# Antibody recognition of ThiS: a series of Fv mutations

The target was ThiS from Acidobacteriota, a small sulfur-carrier protein of thiamine biosynthesis. The binder was an antibody Fv of 225 residues, comprising heavy-chain (HC) and light-chain (LC) variable domains.

Target sequence: MQHATESTFRIVVNGESREVRAGETIAGLVRTLELDPGRLAIELDRRIVKRTAWAATALSEGARLEIVQFVGGG

Starting design: VH: QITLKESGPTLVKPTQTLTLTCTVSGYSLTVAVIHWIRQPPGKALEWLGVIYILGYADYNAAFMSRLTITKDNSKNQVVLTMNNMDPVDTATYYCARLLVFIFAFVYWGQGTLVTVSS VL: DIQMTQSPSSLSASVGDRVTITCKASQDINNDLAWYQQKPGKAPKLLIYDASNLHTGVPDRFSGSGYGTDFTFTISSLQPEDIATYFCQQDKSWPWTFGQGTKLEIK

Predicted structure:
Amino acid sequence: MQHATESTFRIVVNGESREVRAGETIAGLVRTLELDPGRLAIELDRRIVKRTAWAATALSEGARLEIVQFVGGG
Amino acid sequence: QITLKESGPTLVKPTQTLTLTCTVSGYSLTVAVIHWIRQPPGKALEWLGVIYILGYADYNAAFMSRLTITKDNSKNQVVLTMNNMDPVDTATYYCARLLVFIFAFVYWGQGTLVTVSS
Amino acid sequence: DIQMTQSPSSLSASVGDRVTITCKASQDINNDLAWYQQKPGKAPKLLIYDASNLHTGVPDRFSGSGYGTDFTFTISSLQPEDIATYFCQQDKSWPWTFGQGTKLEIK
Repeated sequence: MQHATESTFRIVVNGESREVRAGETIAGLVRTLELDPGRLAIELDRRIVKRTAWAATALSEGARLEIVQFVGGG
Repeated sequence: QITLKESGPTLVKPTQTLTLTCTVSGYSLTVAVIHWIRQPPGKALEWLGVIYILGYADYNAAFMSRLTITKDNSKNQVVLTMNNMDPVDTATYYCARLLVFIFAFVYWGQGTLVTVSS
Repeated sequence: DIQMTQSPSSLSASVGDRVTITCKASQDINNDLAWYQQKPGKAPKLLIYDASNLHTGVPDRFSGSGYGTDFTFTISSLQPEDIATYFCQQDKSWPWTFGQGTKLEIK
């Protein structure tokens, strides 16, 4: 039996509950989901977050994200 | 071609409610962030508020007691409602789309001058 | 609210001159600043975003620099079509605020 000692918490992404590691950021989530950051808009708790702020924006317990993927320039 | 166009009354009496409609063409409101910005004649632009992709709105605190921004994605329209108009509210009203990838206003409506007078 | 103060309020220059306009924020806005051009009766046109990035299709005689509170907008060689009002805008915090503008004229 393997041990998992990593702290996690729950967020909601596009209406679906997801567990993330403590200290996760918007940028880290985008990488984990294997999404192209150049083609996304992200709302955190109903407000748009500037892409240049994603790496500095930490997620919290119960955060709600809406990730919108674009065709073209957004 | 992406365009925005403001429509509504150009003359409003003091105390009346202003309703302006921003019609978006060539782009879907389901993925757009739309702002309302006004410019009194000869003065600086004033930011009024924003409506986000999922329909939440933020407002400039100076106007929030009398300002409402809503949208109807099926009509591709954003609606500004401002109560209790005063002559100082005379301005050109713009809707503008925030281009989220650069976080700047690239697409603006032509603007509509709203005059508030008796 | 973050106040954006431009200098000068108006400016007269000759074709070919280097033109410099400054914008000062009342508090730190990092590089969260854009520059717009507005001609009479027209909507603003984006020139520079994030203090220094030239928007697509904007001539490279336009440039911007700065970080924190002090920002500079430059036209390296003034052209007749550059007659307009120029203003800065911060996107660091609500409400987003605009500079009062600098009216640029040809002498």

Numbering is sequential along each chain and follows no antibody scheme. Binder residues carry the prefix HC or LC, and all others belong to the target.

The site combined strand residues, including hydrophobic A41 and V68 and acidic E43 and E66, with a loop running from R46 to K50, in which basic side chains flanked I48 and V49. It also took in G38 to L40, helical R51 and T52, and F70 and the glycines of the tail ending at G74.

Each mutation was made on the best design so far, called the incumbent. All structures, and all judgments of stronger, weaker or unchanged binding, were computed rather than measured.

## Trial 1: HC L99N

The model's output for HC L99N indicated greatly improved binding to the target. In CDR-H3, the leucine had rested against G74. The asparagine kept no lasting contact with the target, while nearby HC F103 gained packing on V49. A smaller, polar residue may have suited the surroundings of the target's C-terminus better, although the contacts hardly explained so large a gain. The mutation was carried forward.

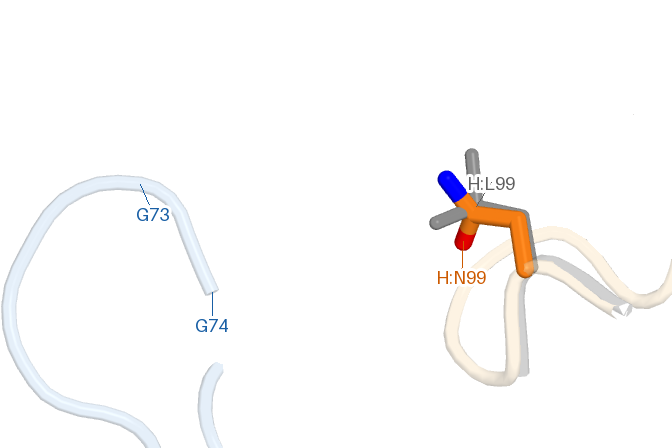
HC L99N beside G73 and G74, with the old side chain in gray, the new one in orange and target residues in blue. Each close-up shows one of several predicted models, with close polar atoms joined by dashes; the text follows the consensus of the predictions, so the two can differ.

## Trial 2: HC I53Y

Our model estimated that HC I53Y sharply diminished binding. The CDR-H2 isoleucine had packed against E43 and hydrogen-bonded to it through its own backbone. Tyrosine kept both interactions and also reached A41, I48, V68 and F70. However, HC V31 lost contact with V68, and HC L54 lost its backbone hydrogen bond to E43, suggesting that the ring made room by displacing its neighbors. Isoleucine was retained.

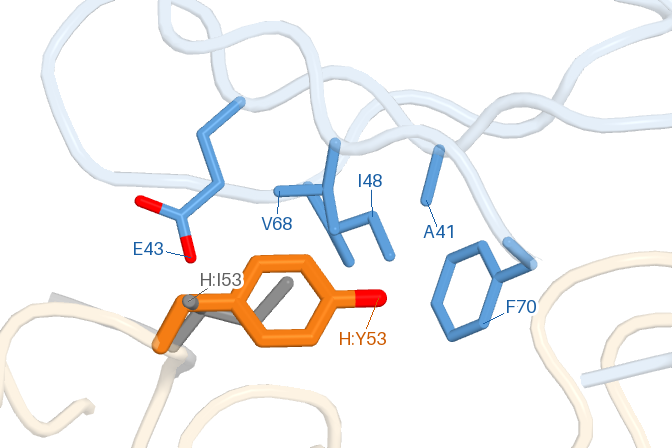
HC I53Y with target residues A41, E43, I48, V68 and F70.

## Trial 3: LC D32Y

The prediction was that LC D32Y might render the binder far less potent at binding the target than the incumbent. This CDR-L1 aspartate had formed a salt bridge with K50, a lysine also paired with LC D50 and LC D91 in the starting design. With tyrosine, no reliable bound arrangement emerged. Replacing a compact carboxylate with a bulky neutral ring probably disrupted the acidic cluster around the lysine. The incumbent stood.

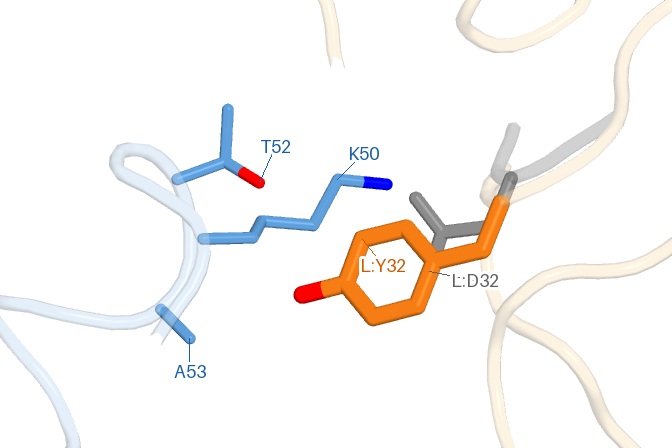
LC D32Y near target residues K50, T52 and A53.

## Trial 4: HC V31L

HC V31L entered the computed ranking essentially level with the incumbent. Valine in CDR-H1 had touched both V68 and F70, whereas leucine touched only F70, and the hydrogen bond from HC Y27 to the G74 backbone disappeared. Either aliphatic side chain seemed acceptable beside F70, though the contacts did not show why the losses cost so little. Valine was kept.

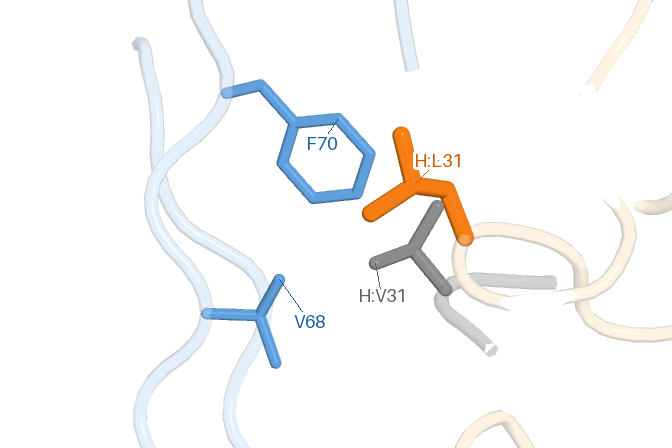
HC V31L beside target residues V68 and F70.

## Trial 5: HC F103D

HC F103D was predicted to render the binder much less potent at binding the target. The CDR-H3 phenylalanine had lain along I48, V49 and K50, and the aspartate variant could not be placed with confidence. An acid might seem a natural partner for K50, but the ring had covered a largely nonpolar surface. Aspartate probably forfeited that cover and introduced a charge that was costly to remove from water. The mutation was dropped.

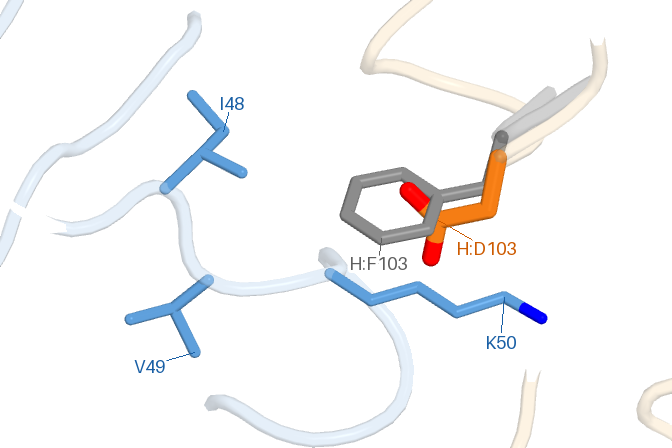
HC F103D laid onto the earlier design's pose, with target residues I48, V49 and K50.

## Trial 6: HC F101Y

Predicted affinity after HC F101Y stood far below that of the incumbent. This CDR-H3 phenylalanine had nestled among R39, L40, F70 and G74, whereas tyrosine lay against R51 instead. The hydrogen bonds from HC Y27 to G74 and from HC L54 to E43 were also lost. A buried hydroxyl needs both space and a partner, and lacking either could have forced the ring out of its seat. Phenylalanine stayed.

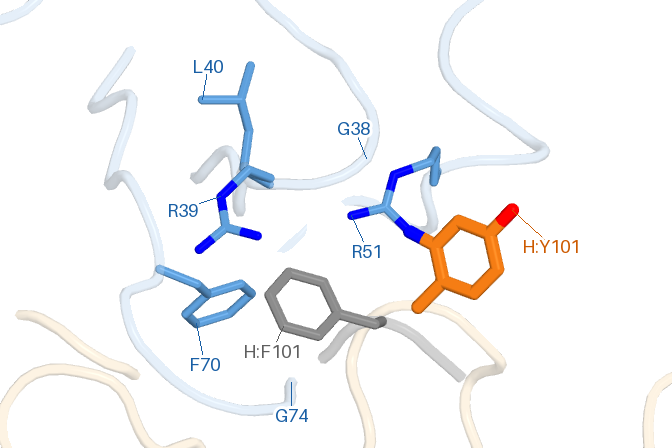
HC F101Y among target residues G38, R39, L40, R51, F70 and G74.

## Trial 7: HC I53V

For HC I53V, the model reported severely impaired binding. Isoleucine had supplied packing and a backbone hydrogen bond at E43, but the valine variant gave no trustworthy pose for comparison. Valine is shorter by only a methylene group. Taken with the tyrosine result, this suggested a narrow requirement for size and shape, though its structural basis remained uncertain. The incumbent was unchanged.

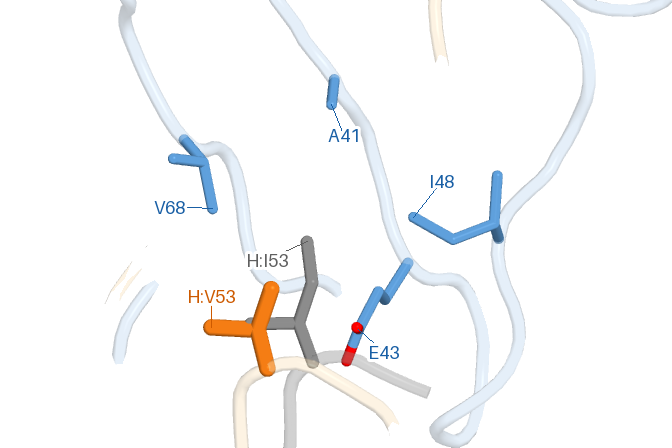
HC I53V with target residues A41, E43, I48 and V68.

## Trial 8: HC Y52Q

Our model estimated that HC Y52Q did not appreciably change binding. The CDR-H2 tyrosine had lain against R46, R47 and I48. Glutamine kept only the packing on R47 but added a hydrogen bond to the I48 backbone. Around it, HC V33 reached I48 and HC I53 reached V68, while HC Y56 lost its packing and hydrogen bond with R47. Gains and losses apparently balanced, and the mutation was not adopted.

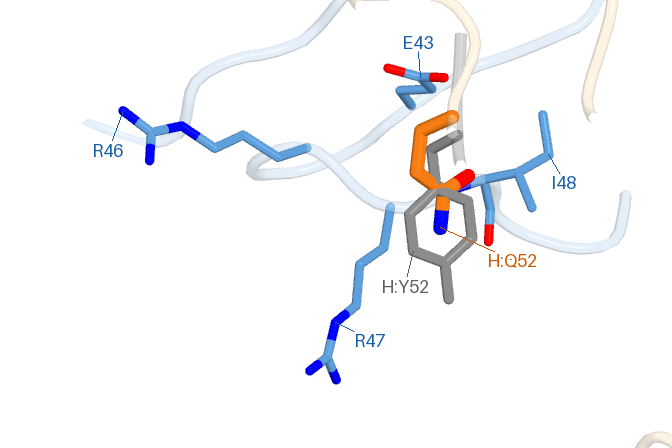
HC Y52Q beside target residues E43, R46, R47 and I48.

## Trial 9: HC F101V

The calculation suggested that HC F101V might leave the binder less potent at binding than the incumbent. Valine retained the phenylalanine's contact with F70 but not those with R39, L40 and G74. HC V33 gained contact with I48 and HC N99 with G74, while HC Y27 lost its hydrogen bond to G74. The small hydrophobe probably filled only part of the ring's space, which cost less than the relocation seen with tyrosine. The mutation was set aside.

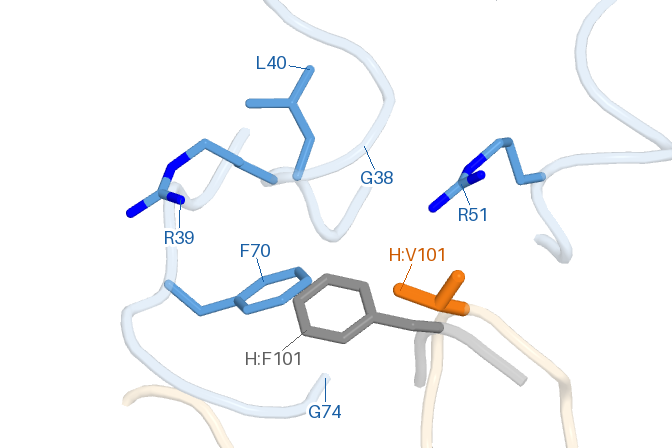
HC F101V among target residues G38, R39, L40, R51, F70 and G74.

## Trial 10: HC I53W

HC I53W registered as a large regression from the incumbent in modelled binding. Tryptophan preserved the isoleucine's interactions with E43 and spread over A41, I42, I48, E66 and V68. Meanwhile, HC L54 lost its backbone hydrogen bond to E43, and HC V100 parted from F70. As with tyrosine, broader contact by one residue appeared to come at the expense of the surrounding fit. Isoleucine again stayed.

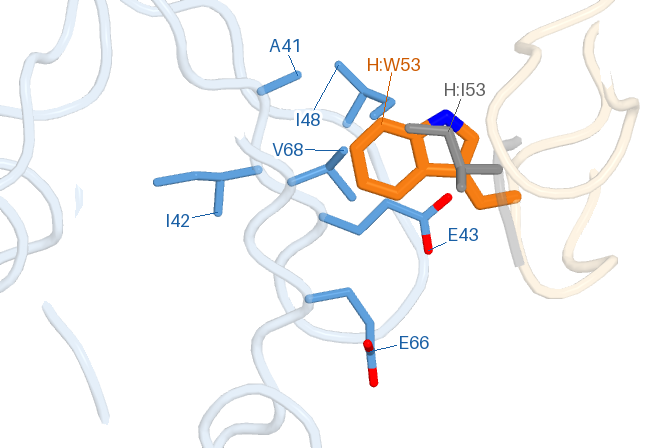
HC I53W with target residues A41, I42, E43, I48, E66 and V68.

## Trial 11: HC Y27V

In the model, HC Y27V rendered the binder less potent at binding the target. The CDR-H1 tyrosine had hydrogen-bonded to the G74 backbone, whereas valine, short and without a polar group, made no persistent contact. The missing bond was a plausible contributor, but HC V31L had lost it without evident penalty, so the ring may also have supported its own loop. Tyrosine was retained.

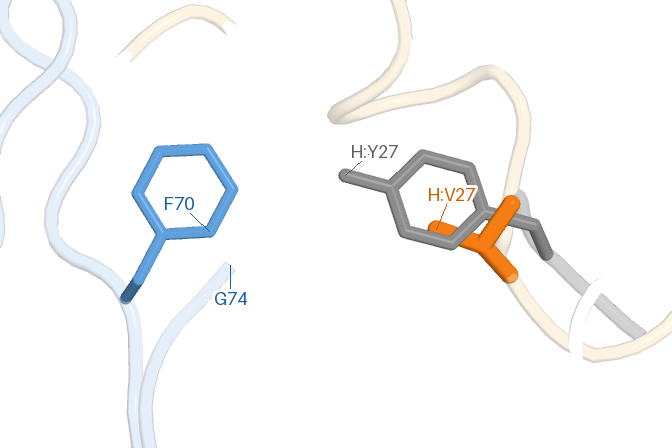
HC Y27V near target residues F70 and G74.

## Trial 12: HC L54H

Computed affinity after HC L54H stood above that of the incumbent. The CDR-H2 leucine had packed against E66 and made a backbone hydrogen bond to E43. Histidine kept both and added packing and a side-chain hydrogen bond with E43. Elsewhere, HC I53 gained contact with V68, and the HC F101 backbone bonded to R51. A ring able to donate hydrogen bonds probably matched these glutamates better than a hydrocarbon did. The mutation joined HC L99N in the incumbent.

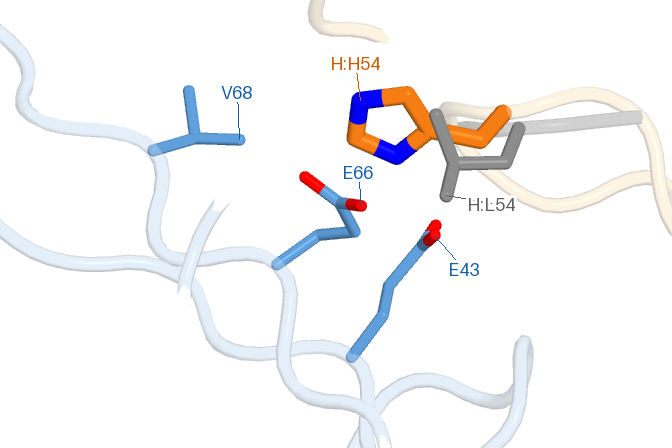
HC L54H beside target residues E43, E66 and V68.

## Trial 13: HC Y52W

Model output for HC Y52W showed impaired binding to the target. Tyrosine in the incumbent had contacted R47 and I48, and tryptophan extended this to R46. Yet HC I53 lost its packing on E43, HC F103 its packing on V49, and HC Y27 its hydrogen bond to G74. Such scattered losses suggested that the larger ring had shifted the seating of the Fv. The incumbent was kept.

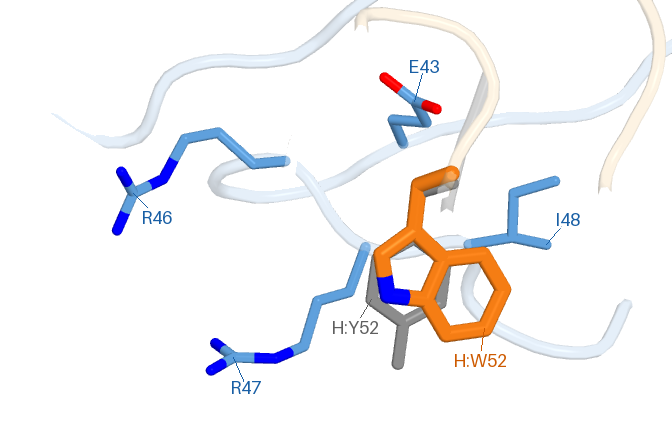
HC Y52W with target residues E43, R46, R47 and I48.

## Trial 14: HC Y52R

By our model's estimate, HC Y52R greatly diminished binding. Where tyrosine had rested on R47 and I48, arginine yielded no well-defined complex. A long, positively charged side chain beside R46 and R47 could have been repelled despite the acids nearby, although no dependable structure was available to support that inference. The mutation was discarded.

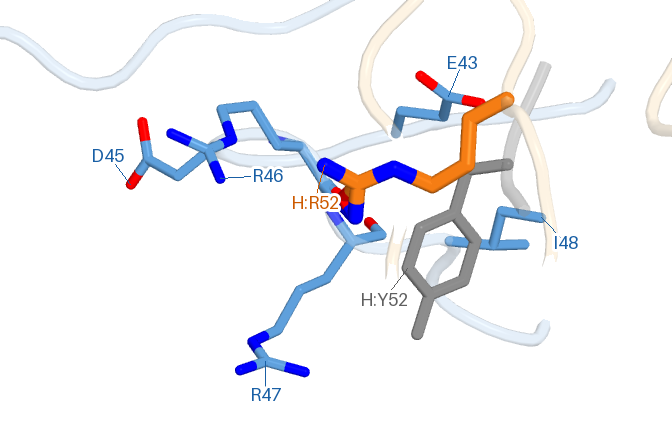
HC Y52R near target residues E43, D45, R46, R47 and I48.

## Trial 15: HC Y52H

The prediction was that HC Y52H might make the binder more potent at binding the target than the incumbent. Histidine preserved the tyrosine's packing on R47 and I48 and added a hydrogen bond to the I48 backbone, while HC V33 gained contact with I48. It seemed to combine the hydrogen bond offered by glutamine with the flat surface of a ring, without the bulk of tryptophan or the fixed charge of arginine. The mutation was carried forward.

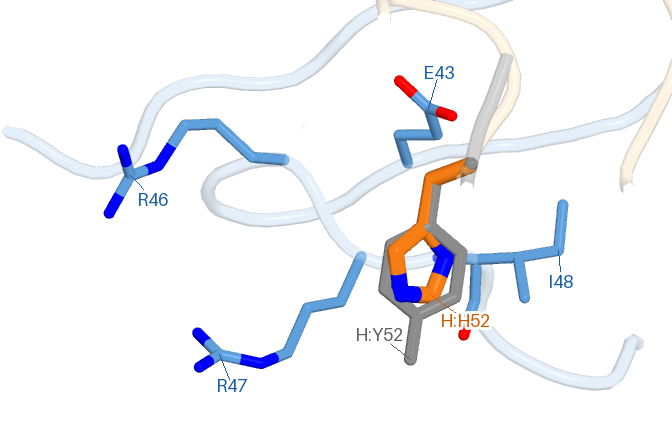
HC Y52H beside target residues E43, R46, R47 and I48.

## Trial 16: LC N31G

LC N31G registered essentially no change from the incumbent in predicted binding. Neither asparagine nor glycine at this CDR-L1 position engaged the target consistently. Although it adjoined LC D32, the side chain apparently contributed little to recognition. Asparagine was kept.

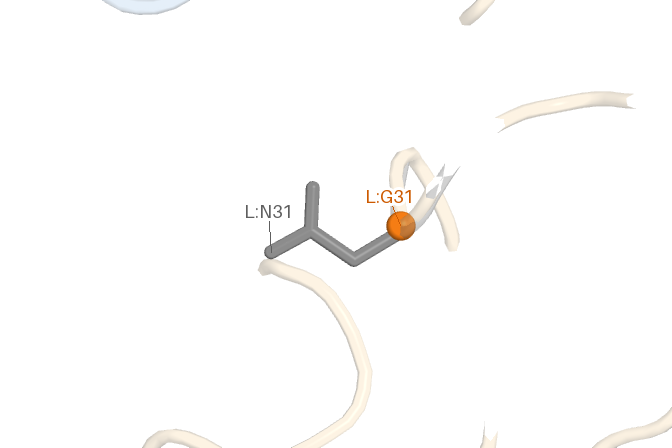
LC N31G, with no target residue close enough to be drawn.

## The design with HC Y52H, HC L54H and HC L99N

The best design overall carried these three mutations. Its predicted binding was far better than that of the starting design, and its interface was modelled with confidence.

Final design: VH: QITLKESGPTLVKPTQTLTLTCTVSGYSLTVAVIHWIRQPPGKALEWLGVIHIHGYADYNAAFMSRLTITKDNSKNQVVLTMNNMDPVDTATYYCARLNVFIFAFVYWGQGTLVTVSS VL: DIQMTQSPSSLSASVGDRVTITCKASQDINNDLAWYQQKPGKAPKLLIYDASNLHTGVPDRFSGSGYGTDFTFTISSLQPEDIATYFCQQDKSWPWTFGQGTKLEIK

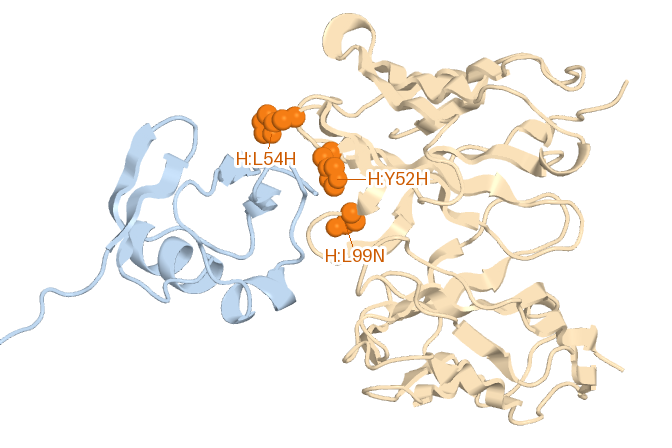
The whole final complex, with the target in pale blue, the binder in pale orange and the side chains from HC Y52H, HC L54H and HC L99N as orange spheres.

## What ThiS asked of a binder

In CDR-H2, the predictions favored compact side chains with well-placed hydrogen bonds: HC H52 against R47 and the I48 backbone, and HC H54 against E43 and E66. Between them, HC I53 was strongly preferred to both smaller and larger replacements. HC Y56 and HC D58 also held R47, though neither was varied.

In CDR-H3, the predictions favored phenylalanines, with HC F101 between the G38 to L40 segment and the tail, and HC F103 along I48 to K50. Near G74, they preferred polar HC N99 to leucine and, in CDR-H1, HC Y27 to valine. The final model also bonded G74 to HC R97 and the HC V100 backbone. K50 was met by the acids LC D32, LC D50 and LC D91, of which only the first was tested.

The predictions argued against extra bulk at HC 52 or HC 53, arginine at HC 52, a hydroxyl or a shortened side chain at HC 101, aspartate at HC 103, and a neutral ring in place of LC D32. Touching more of the target was not enough, and the favored mutations were those that added interactions while leaving their neighbors' contacts intact.